Refining a nanobody against the flagellar protein FliJ

The surface that this nanobody covered on FliJ, a flagellar protein from Hirschia, was made of two helical stretches, far apart in sequence. Together they offered a patch of aliphatic side chains and a tyrosine, accompanied by polar residues and an arginine. All structures and binding outcomes described here were predicted by computer, and none was measured in an experiment.

Target sequence: MKSLPTLIKLAQRNIDMIAVEIAKSQAHIEELRMKKASGQAKMDVEQAMAEDELDLNMLGSMPAYIARQKWENERIEAKIAEIEQSISHVRERLILAYQEKSKLENLEAKYDFRAKQDLNTKEQAQLDEAALTRRA

Starting nanobody: QVQLAETGGGLVQPGGARTLSCAASESVSSLLLMGWYRQAPGKPRELVAEILRGGVIFYGDSLKGRFTISRDNAANTVNLQMNNLAPEDTALYYCNAQSLSDSDLGDYWGQGTQVTVSS

Predicted complex (target, then binder):
């Protein structure tokens, strides 16, 4: 049988695992965005070198190179969109996990408040009993 | 019940920057999430950014890294930094929050603040 503090710790671990999953997906998106930007920068440099007449064969192959880079960028964008769609499902799991932890915390707060009231009631009863004894 | 108040809207030149701020009637750290949505005329409302309890952030698909959301617990606000604004960013921007209140999980909206990017 698991105590309420233990259940709250388990709920927090679930939240942490989901947050790691999201962080990994967001890092993957960022890596893909950087790969796209790097490919564009490389293409810009190679196009500038071809225009400076460094290689006539490079000039002749430039349209095919540009088409391939465009195709690669479209693949990267499609992968990012796929990951972003997947993240939306993980987002819902994270919201539900926070809601579950909150329910457990509210229950714990109710028990703590009740226990404090019980202690105060016992303390007042002891004071009242002492006062009655002194009156006698 | 959460009340939300947006500030920071107005007219901006293309390429400009603007920060929107949303103040909440409850502590921003006690809410499940706070975020920003926007709605251009004739278009559906769309997510711009949101920040969850614990600090996890989600951005809308169309923003391309130009916007940043943050939470300021001392000022009790959630802020949206918008950079390199373009005419397509013209919209009514709404603050949104979800509460973890005992009765029901509430979904709360501000009145909105207009951001207009002149072309």
């Amino acid at each position: 049988m698991k105590s309420l503090p233990t259940l709250i710790k388990l709920a927090q671990r679930n939240i942490d695992m989901i947050a790691v999953e999201i962080a990994k997906s967001q890092a993957h998106i960022e890596e893909l965005r950087m790969k796209k930007a790097s490919g564009q920068a490389k293409m810009d440099v190679e196009q500038a070198m071809a225009e400076d007449e460094l290689d006539l064969n490079m000039l002749g192959s430039m349209p095919a190179y540009i088409a391939r880079q465009k195709w690669e960028n479209e693949r990267i964008e499609a992968k990012i969109a796929e990951i972003e769609q997947s993240i939306s499902h993980v987002r819902e799991r994270l919201i539900l996990a926070y809601q579950e932890k909150s329910k457990l915390e509210n229950l714990e707060a109710k028990y703590d408040f009740r226990a404090k009231q019980d202690l105060n009631t016992k303390e007042q009863a002891q004071l009242d009993e002492a006062a009655l004894t002194r009156r006698a | 019940q959460v009340q939300l108040a947006e500030t920071g809207g107005g007219l901006v030149q293309p390429g400009g920057a603007r920060t929107l701020s949303c103040a909440a009637s409850e502590s921003v750290s006690s809410l499940l999430l706070m975020g920003w949505y926007r709605q251009a005329p004739g278009k559906p409302r769309e997510l711009v950014a949101e920040i969850l309890r614990g600090g996890v952030i989600f951005y809308g698909d169309s923003l391309k890294g130009r916007f940043t959301i943050s939470r300021d617990n001392a000022a009790n606000t959630v802020n949206l930094q918008m950079n390199n604004l373009a005419p397509e960013d013209t919209a009514l921007y709404y603050c949104n929050a979800q509460s973890l209140s005992d009765s029901d999980l509430g979904d709360y909206w501000g009145q909105g603040t207009q951001v207009t990017v002149s072309s």

Residues are numbered sequentially along each chain, not by an antibody scheme. At the start, CDR2 supplied much of the interface. Its L52 rested on target L94, V56 on target A19, I22 and L94, and F58 on target I22, I87 and R91. Binder E50 formed a salt bridge with target R91, while backbone hydrogen bonds linked binder R53 to target Y98 and binder I57 to target Q26. L32 of CDR1 also lay against the tyrosine. In CDR3, L100 met target Q99 and S102, and D102 hydrogen-bonded to target N106. Each mutant was built from, and compared with, the best design so far, here called the working design.

The first mutant carried D102G in CDR3, and its predicted affinity was higher. The aspartate's hydrogen bond to target N106 gave way to a backbone hydrogen bond between the glycine and target S102. Glycine allows backbone angles that other residues disfavor, so it may have let the loop settle against the helix, while also sparing the cost of drawing a charge out of water. D102G entered the working design.

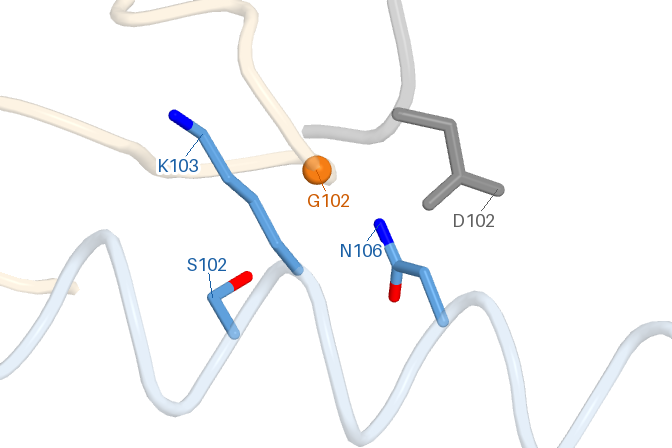
D102G near target S102, K103 and N106, with the old binder laid onto the new pose and the old side chain in gray, the new residue in orange and target residues in blue. Each close-up shows one of several predicted models, with close polar atoms joined by dashes; some don't hold up in repeat predictions, and the text doesn't count them.

The replacement G54L, in CDR2, was expected to reduce affinity sharply. The glycine had only grazed target Y98, and with leucine there the nanobody could no longer be placed reliably on the target. That left no new contacts to interpret. Leucine may have reached too far for the available space or disturbed the turn of the loop, and the working design stayed as it was.

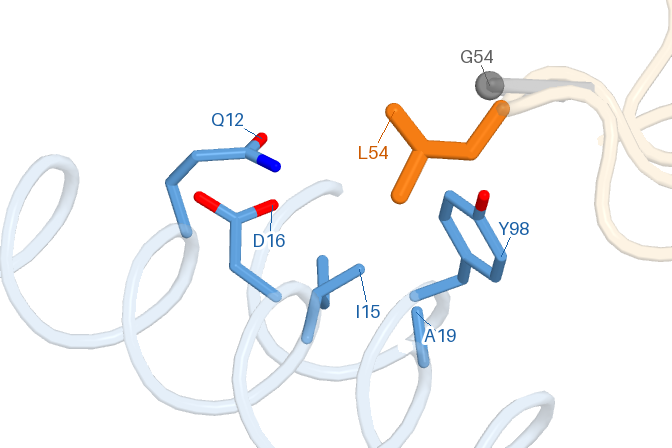
G54L, shown with target Q12, I15, D16, A19 and Y98.

The next mutant combined I57E in CDR2 with L100F and S101D in CDR3, and predicted affinity was far lower. Beforehand, I57 had made its backbone hydrogen bond to target Q26, L100 had lain across target Y98, Q99 and S102, and S101 had brushed target S102 and N106. Afterward, no dependable binding arrangement emerged. The added negative charges or the bulkier ring could have been responsible, but their effects could not be separated, and none of these replacements was kept.

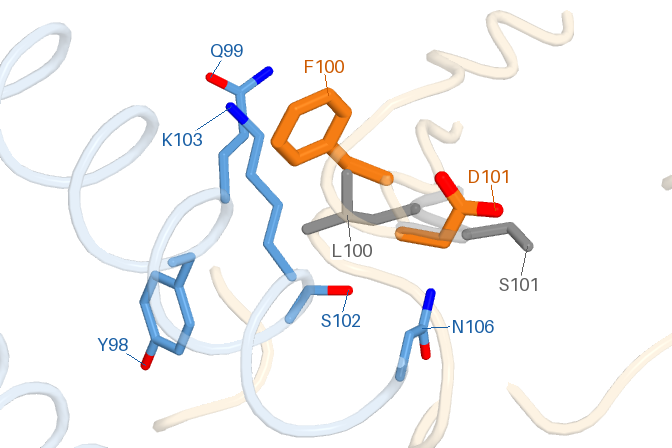
L100F and S101D, with the mutant laid onto the earlier design's pose beside target Y98, Q99, S102, K103 and N106.

With L100A alone, predicted affinity fell steeply. This CDR3 leucine had covered target Y98, Q99 and S102, whereas the alanine mutant had no trustworthy modelled complex. A methyl group cannot span the same stretch of helix, which suggested that the leucine was an anchor for the loop. L100 was retained.

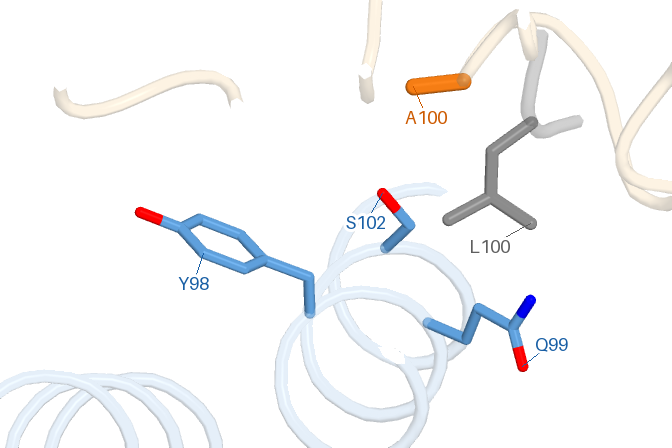
L100A, shown with target Y98, Q99 and S102.

At the neighboring position, S101P gave a much lower predicted affinity. The serine had made only glancing contact with target S102 and N106, yet with proline the placement of the whole nanobody became uncertain. Proline restricts the backbone and lacks an amide hydrogen, so it may have distorted the loop between binder L100 and G102, which both engaged the target. The serine stayed.

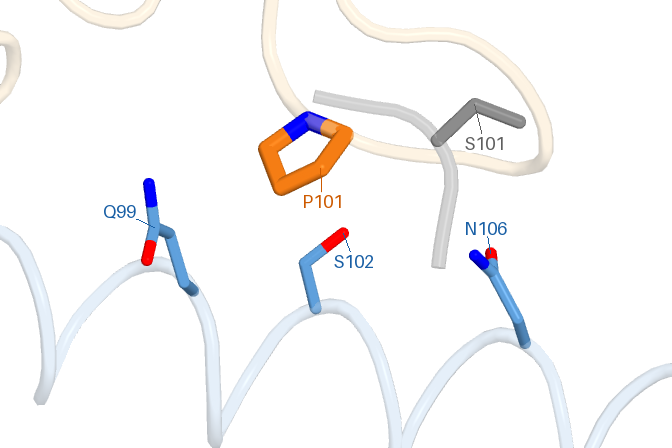
S101P beside target Q99, S102 and N106.

In CDR2, L52I was expected to enhance affinity. Isoleucine lay against target L94 and Y98 just as leucine had, and the differences appeared elsewhere. Binder L32 gained contact with target I95, binder S103 formed a backbone hydrogen bond to target Q99, and binder L105 came to rest on that same glutamine, while binder F58 lost a contact with target L94. Moving the side chain's branch closer to the backbone may have adjusted how the nanobody sat, bringing other loops into play. L52I was carried forward.

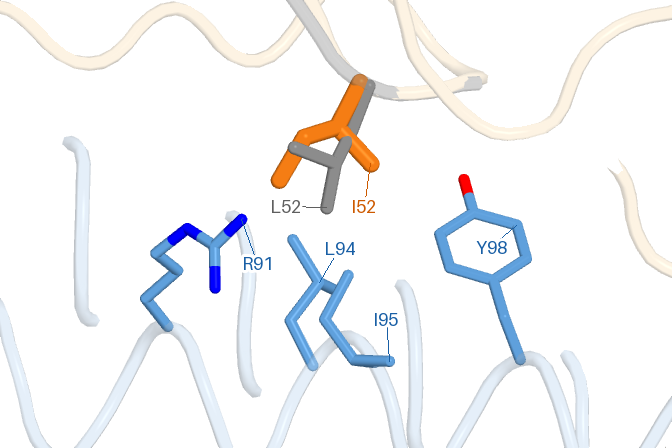
L52I among target R91, L94, I95 and Y98.

A mutant bearing G54M and I57N in CDR2 and L105I in CDR3 had far lower predicted affinity. The original residues had provided a light touch on target Y98, the backbone hydrogen bond to target Q26 and contact with target Q99, respectively. The mutant's position on FliJ was too uncertain to show what became of these. A long side chain at position 54 was a plausible cause, given G54L, but the loss of isoleucine at 57 could also have mattered. The mutant was set aside.

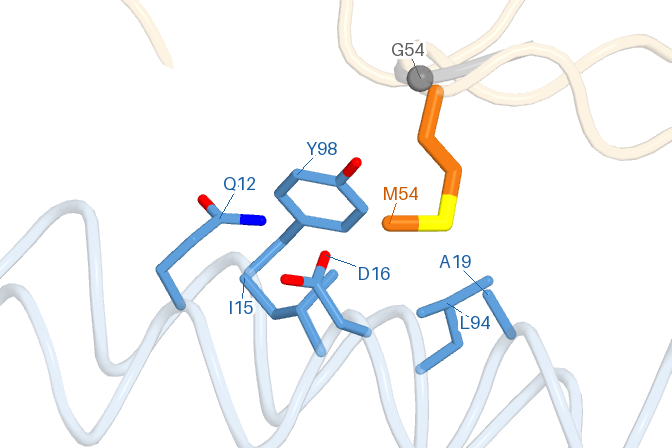
G54M, shown with target Q12, I15, D16, A19, L94 and Y98.

Predicted affinity rose with S103G in CDR3. The serine's backbone hydrogen bond to target Q99 survived, and the glycine added another to target S102. With consecutive glycines at 102 and 103, the loop could probably bring its main chain closer to these polar groups on the helix. S103G joined D102G and L52I in the working design.

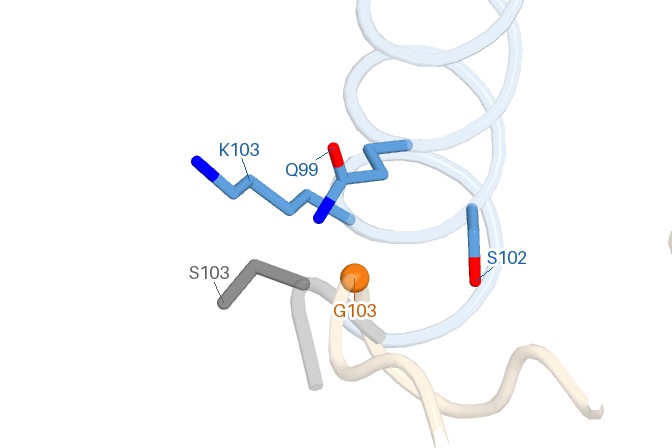
S103G beside target Q99, S102 and K103.

Tested by itself, L105I left predicted affinity about the same. In the working design, this CDR3 leucine touched target I95 as well as Q99, and isoleucine kept only the contact with Q99. The reach to I95 apparently contributed little, and the replacement was not adopted from this mutant.

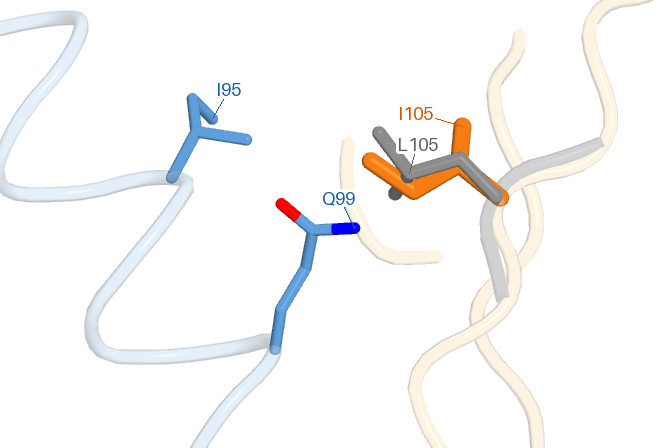
L105I, shown with target I95 and Q99.

The binder replacement Q98H, in CDR3, was expected to reduce affinity greatly. Neither glutamine nor histidine made a lasting contact with FliJ. Even so, binder G102 and G103 lost their backbone hydrogen bonds to target S102, and binder I52 lost a contact it had by then made with target I95. The effect thus seemed indirect, perhaps arising from a change in how CDR3 was supported. The glutamine was kept.

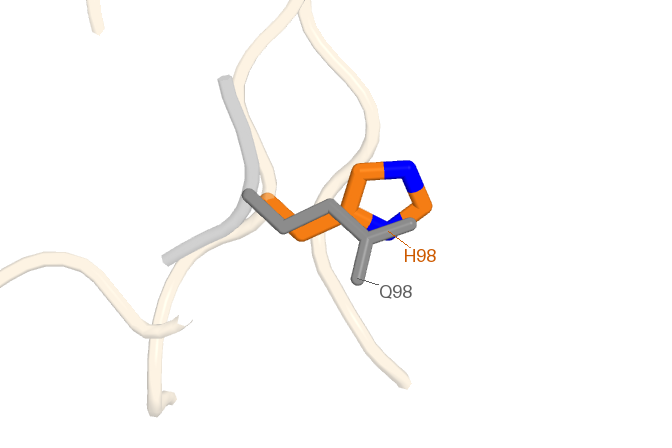
Q98H in the binder, with no target residue close enough to be drawn.

For L105V, predicted affinity was essentially unchanged. Like isoleucine, the smaller valine stayed against target Q99 and gave up target I95. This CDR3 position appeared to accept several branched aliphatic side chains, and the working design was not altered.

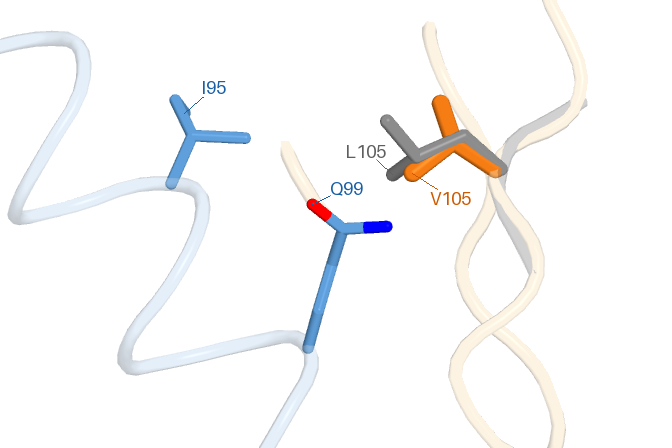
L105V beside target I95 and Q99.

Another mutant joined L31F in CDR1 to Q98H and D107E in CDR3, and its predicted affinity was about level with that of the working design. None of these positions held steady contact with the target before or after, although binder L32, I52 and L105 all lost touch with target I95. Since Q98H alone had been so costly, one or both companions may have compensated for it, but the contacts did not explain how. The combination was not carried forward.

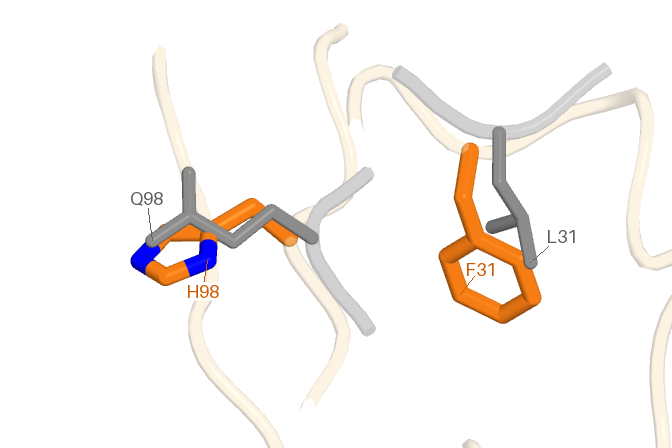
L31F and Q98H in the binder, with no target residue near enough to appear.

The CDR3 replacement G103N lowered predicted affinity. Asparagine leaned on target K103, but the glycine's backbone hydrogen bonds to target Q99 and S102 disappeared, as did the contacts of binder L32 and L105 with target I95. The new side chain probably kept the backbone from its close approach to the helix, a poor trade for the contact it gained. Glycine remained.

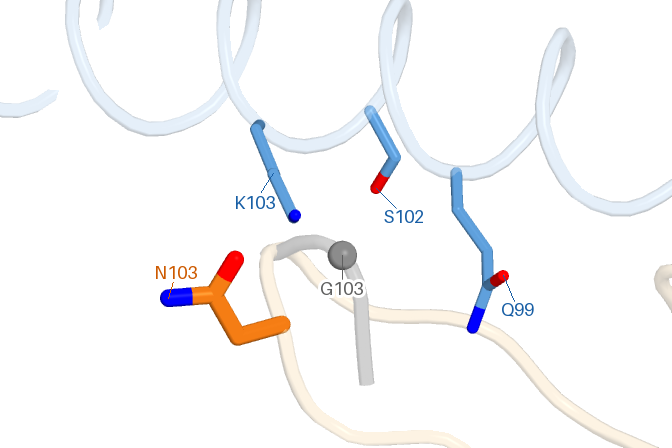
G103N, shown with target Q99, S102 and K103.

In CDR2, I52M was expected to have little effect on affinity. Methionine met target L94, I95 and Y98, as isoleucine did. Binder F58 regained target L94 while binder L32 lost target I95, shifts that may have roughly cancelled. A flexible hydrophobic side chain seemed to suit this nonpolar patch about equally well, and I52 stayed in place.

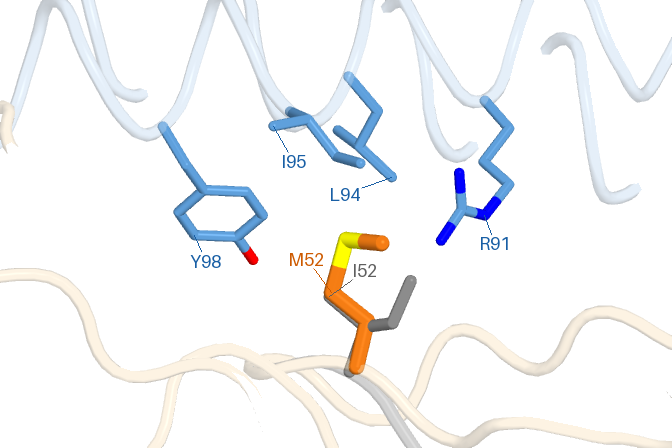
I52M among target R91, L94, I95 and Y98.

A mutant bearing G54V in CDR2 and L105I and G106D in CDR3 had higher predicted affinity. Where glycine had only skimmed target Y98, valine nestled against target I15, A19 and Y98 and made a backbone hydrogen bond to the tyrosine. Binder R53 lost its own such bond, binder I52 and I105 did not reach target I95, and I105 stayed on target Q99. Binder position 106 had no steady contact as either residue.

The valine was the likeliest contributor, since it covered new hydrophobic surface and L105I alone had been neutral, but no mutant separated it from G106D. Its compact shape may have fitted where the longer leucine and methionine did not. All three replacements entered the working design.

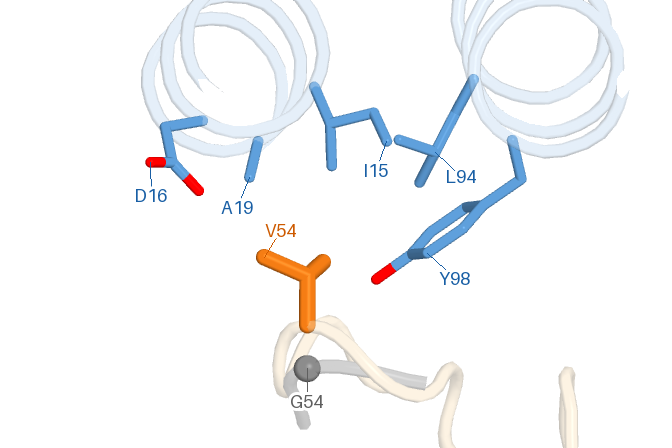
G54V, shown with target I15, D16, A19, L94 and Y98.

In CDR3, G103L was expected to reduce affinity. The backbone hydrogen bonds to target Q99 and S102 were lost, and the nanobody was modelled in a different pose, with the leucine against target R75, I76 and K79 and a backbone hydrogen bond to target H28. These new contacts more likely signalled a poor fit at the original site than a useful alternative. The working design kept G103.

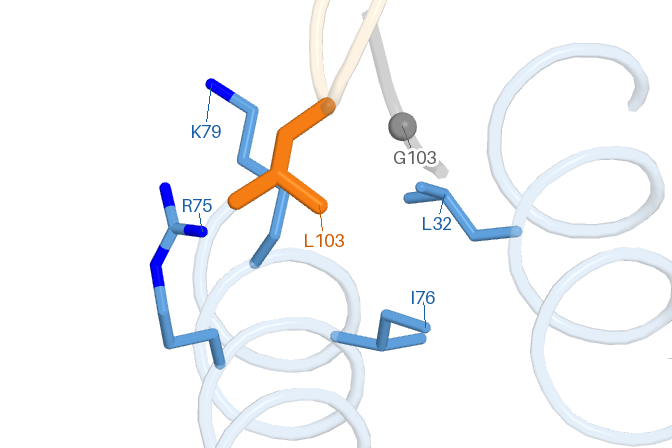
G103L, with the old binder laid onto the new pose near target L32, R75, I76 and K79.

The best design overall carried L52I, G54V, D102G, S103G, L105I and G106D. Its predicted affinity was far higher than that of the starting nanobody, and its interface was modelled with confidence.

Final nanobody: QVQLAETGGGLVQPGGARTLSCAASESVSSLLLMGWYRQAPGKPRELVAEIIRVGVIFYGDSLKGRFTISRDNAANTVNLQMNNLAPEDTALYYCNAQSLSGGDIDDYWGQGTQVTVSS

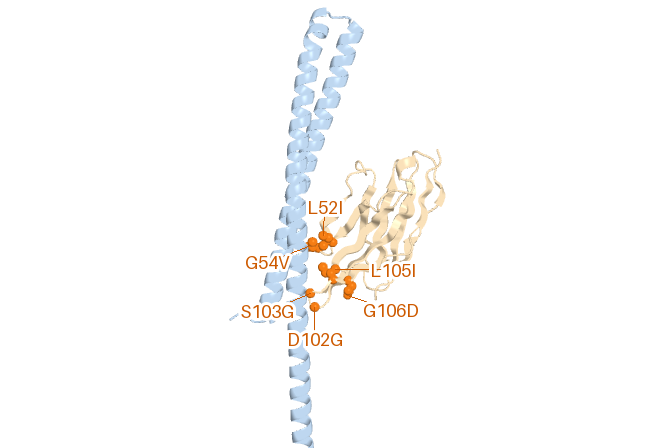
The whole final complex, with FliJ in pale blue, the nanobody in pale orange and the side chains that differ from the start as orange spheres.

Taken together, the predictions favored a hydrophobic CDR2 spread over target I15, A19, I22, I87, L94 and Y98. That meant isoleucine or methionine at binder position 52, probably a compact valine at 54, and V56 and F58 alongside, with L32 of CDR1 helping to surround the tyrosine. The salt bridge from binder E50 to target R91 and the backbone hydrogen bond from binder I57 to target Q26 persisted, though neither was tested alone. Against target Q99 and S102, the predictions favored leucine at binder position 100 and glycines at 102 and 103 for backbone hydrogen bonding, while leucine, isoleucine or valine served at 105. They disfavored long side chains at binder position 54, alanine at 100, proline at 101, bulk at 103, and histidine at 98 as a lone replacement.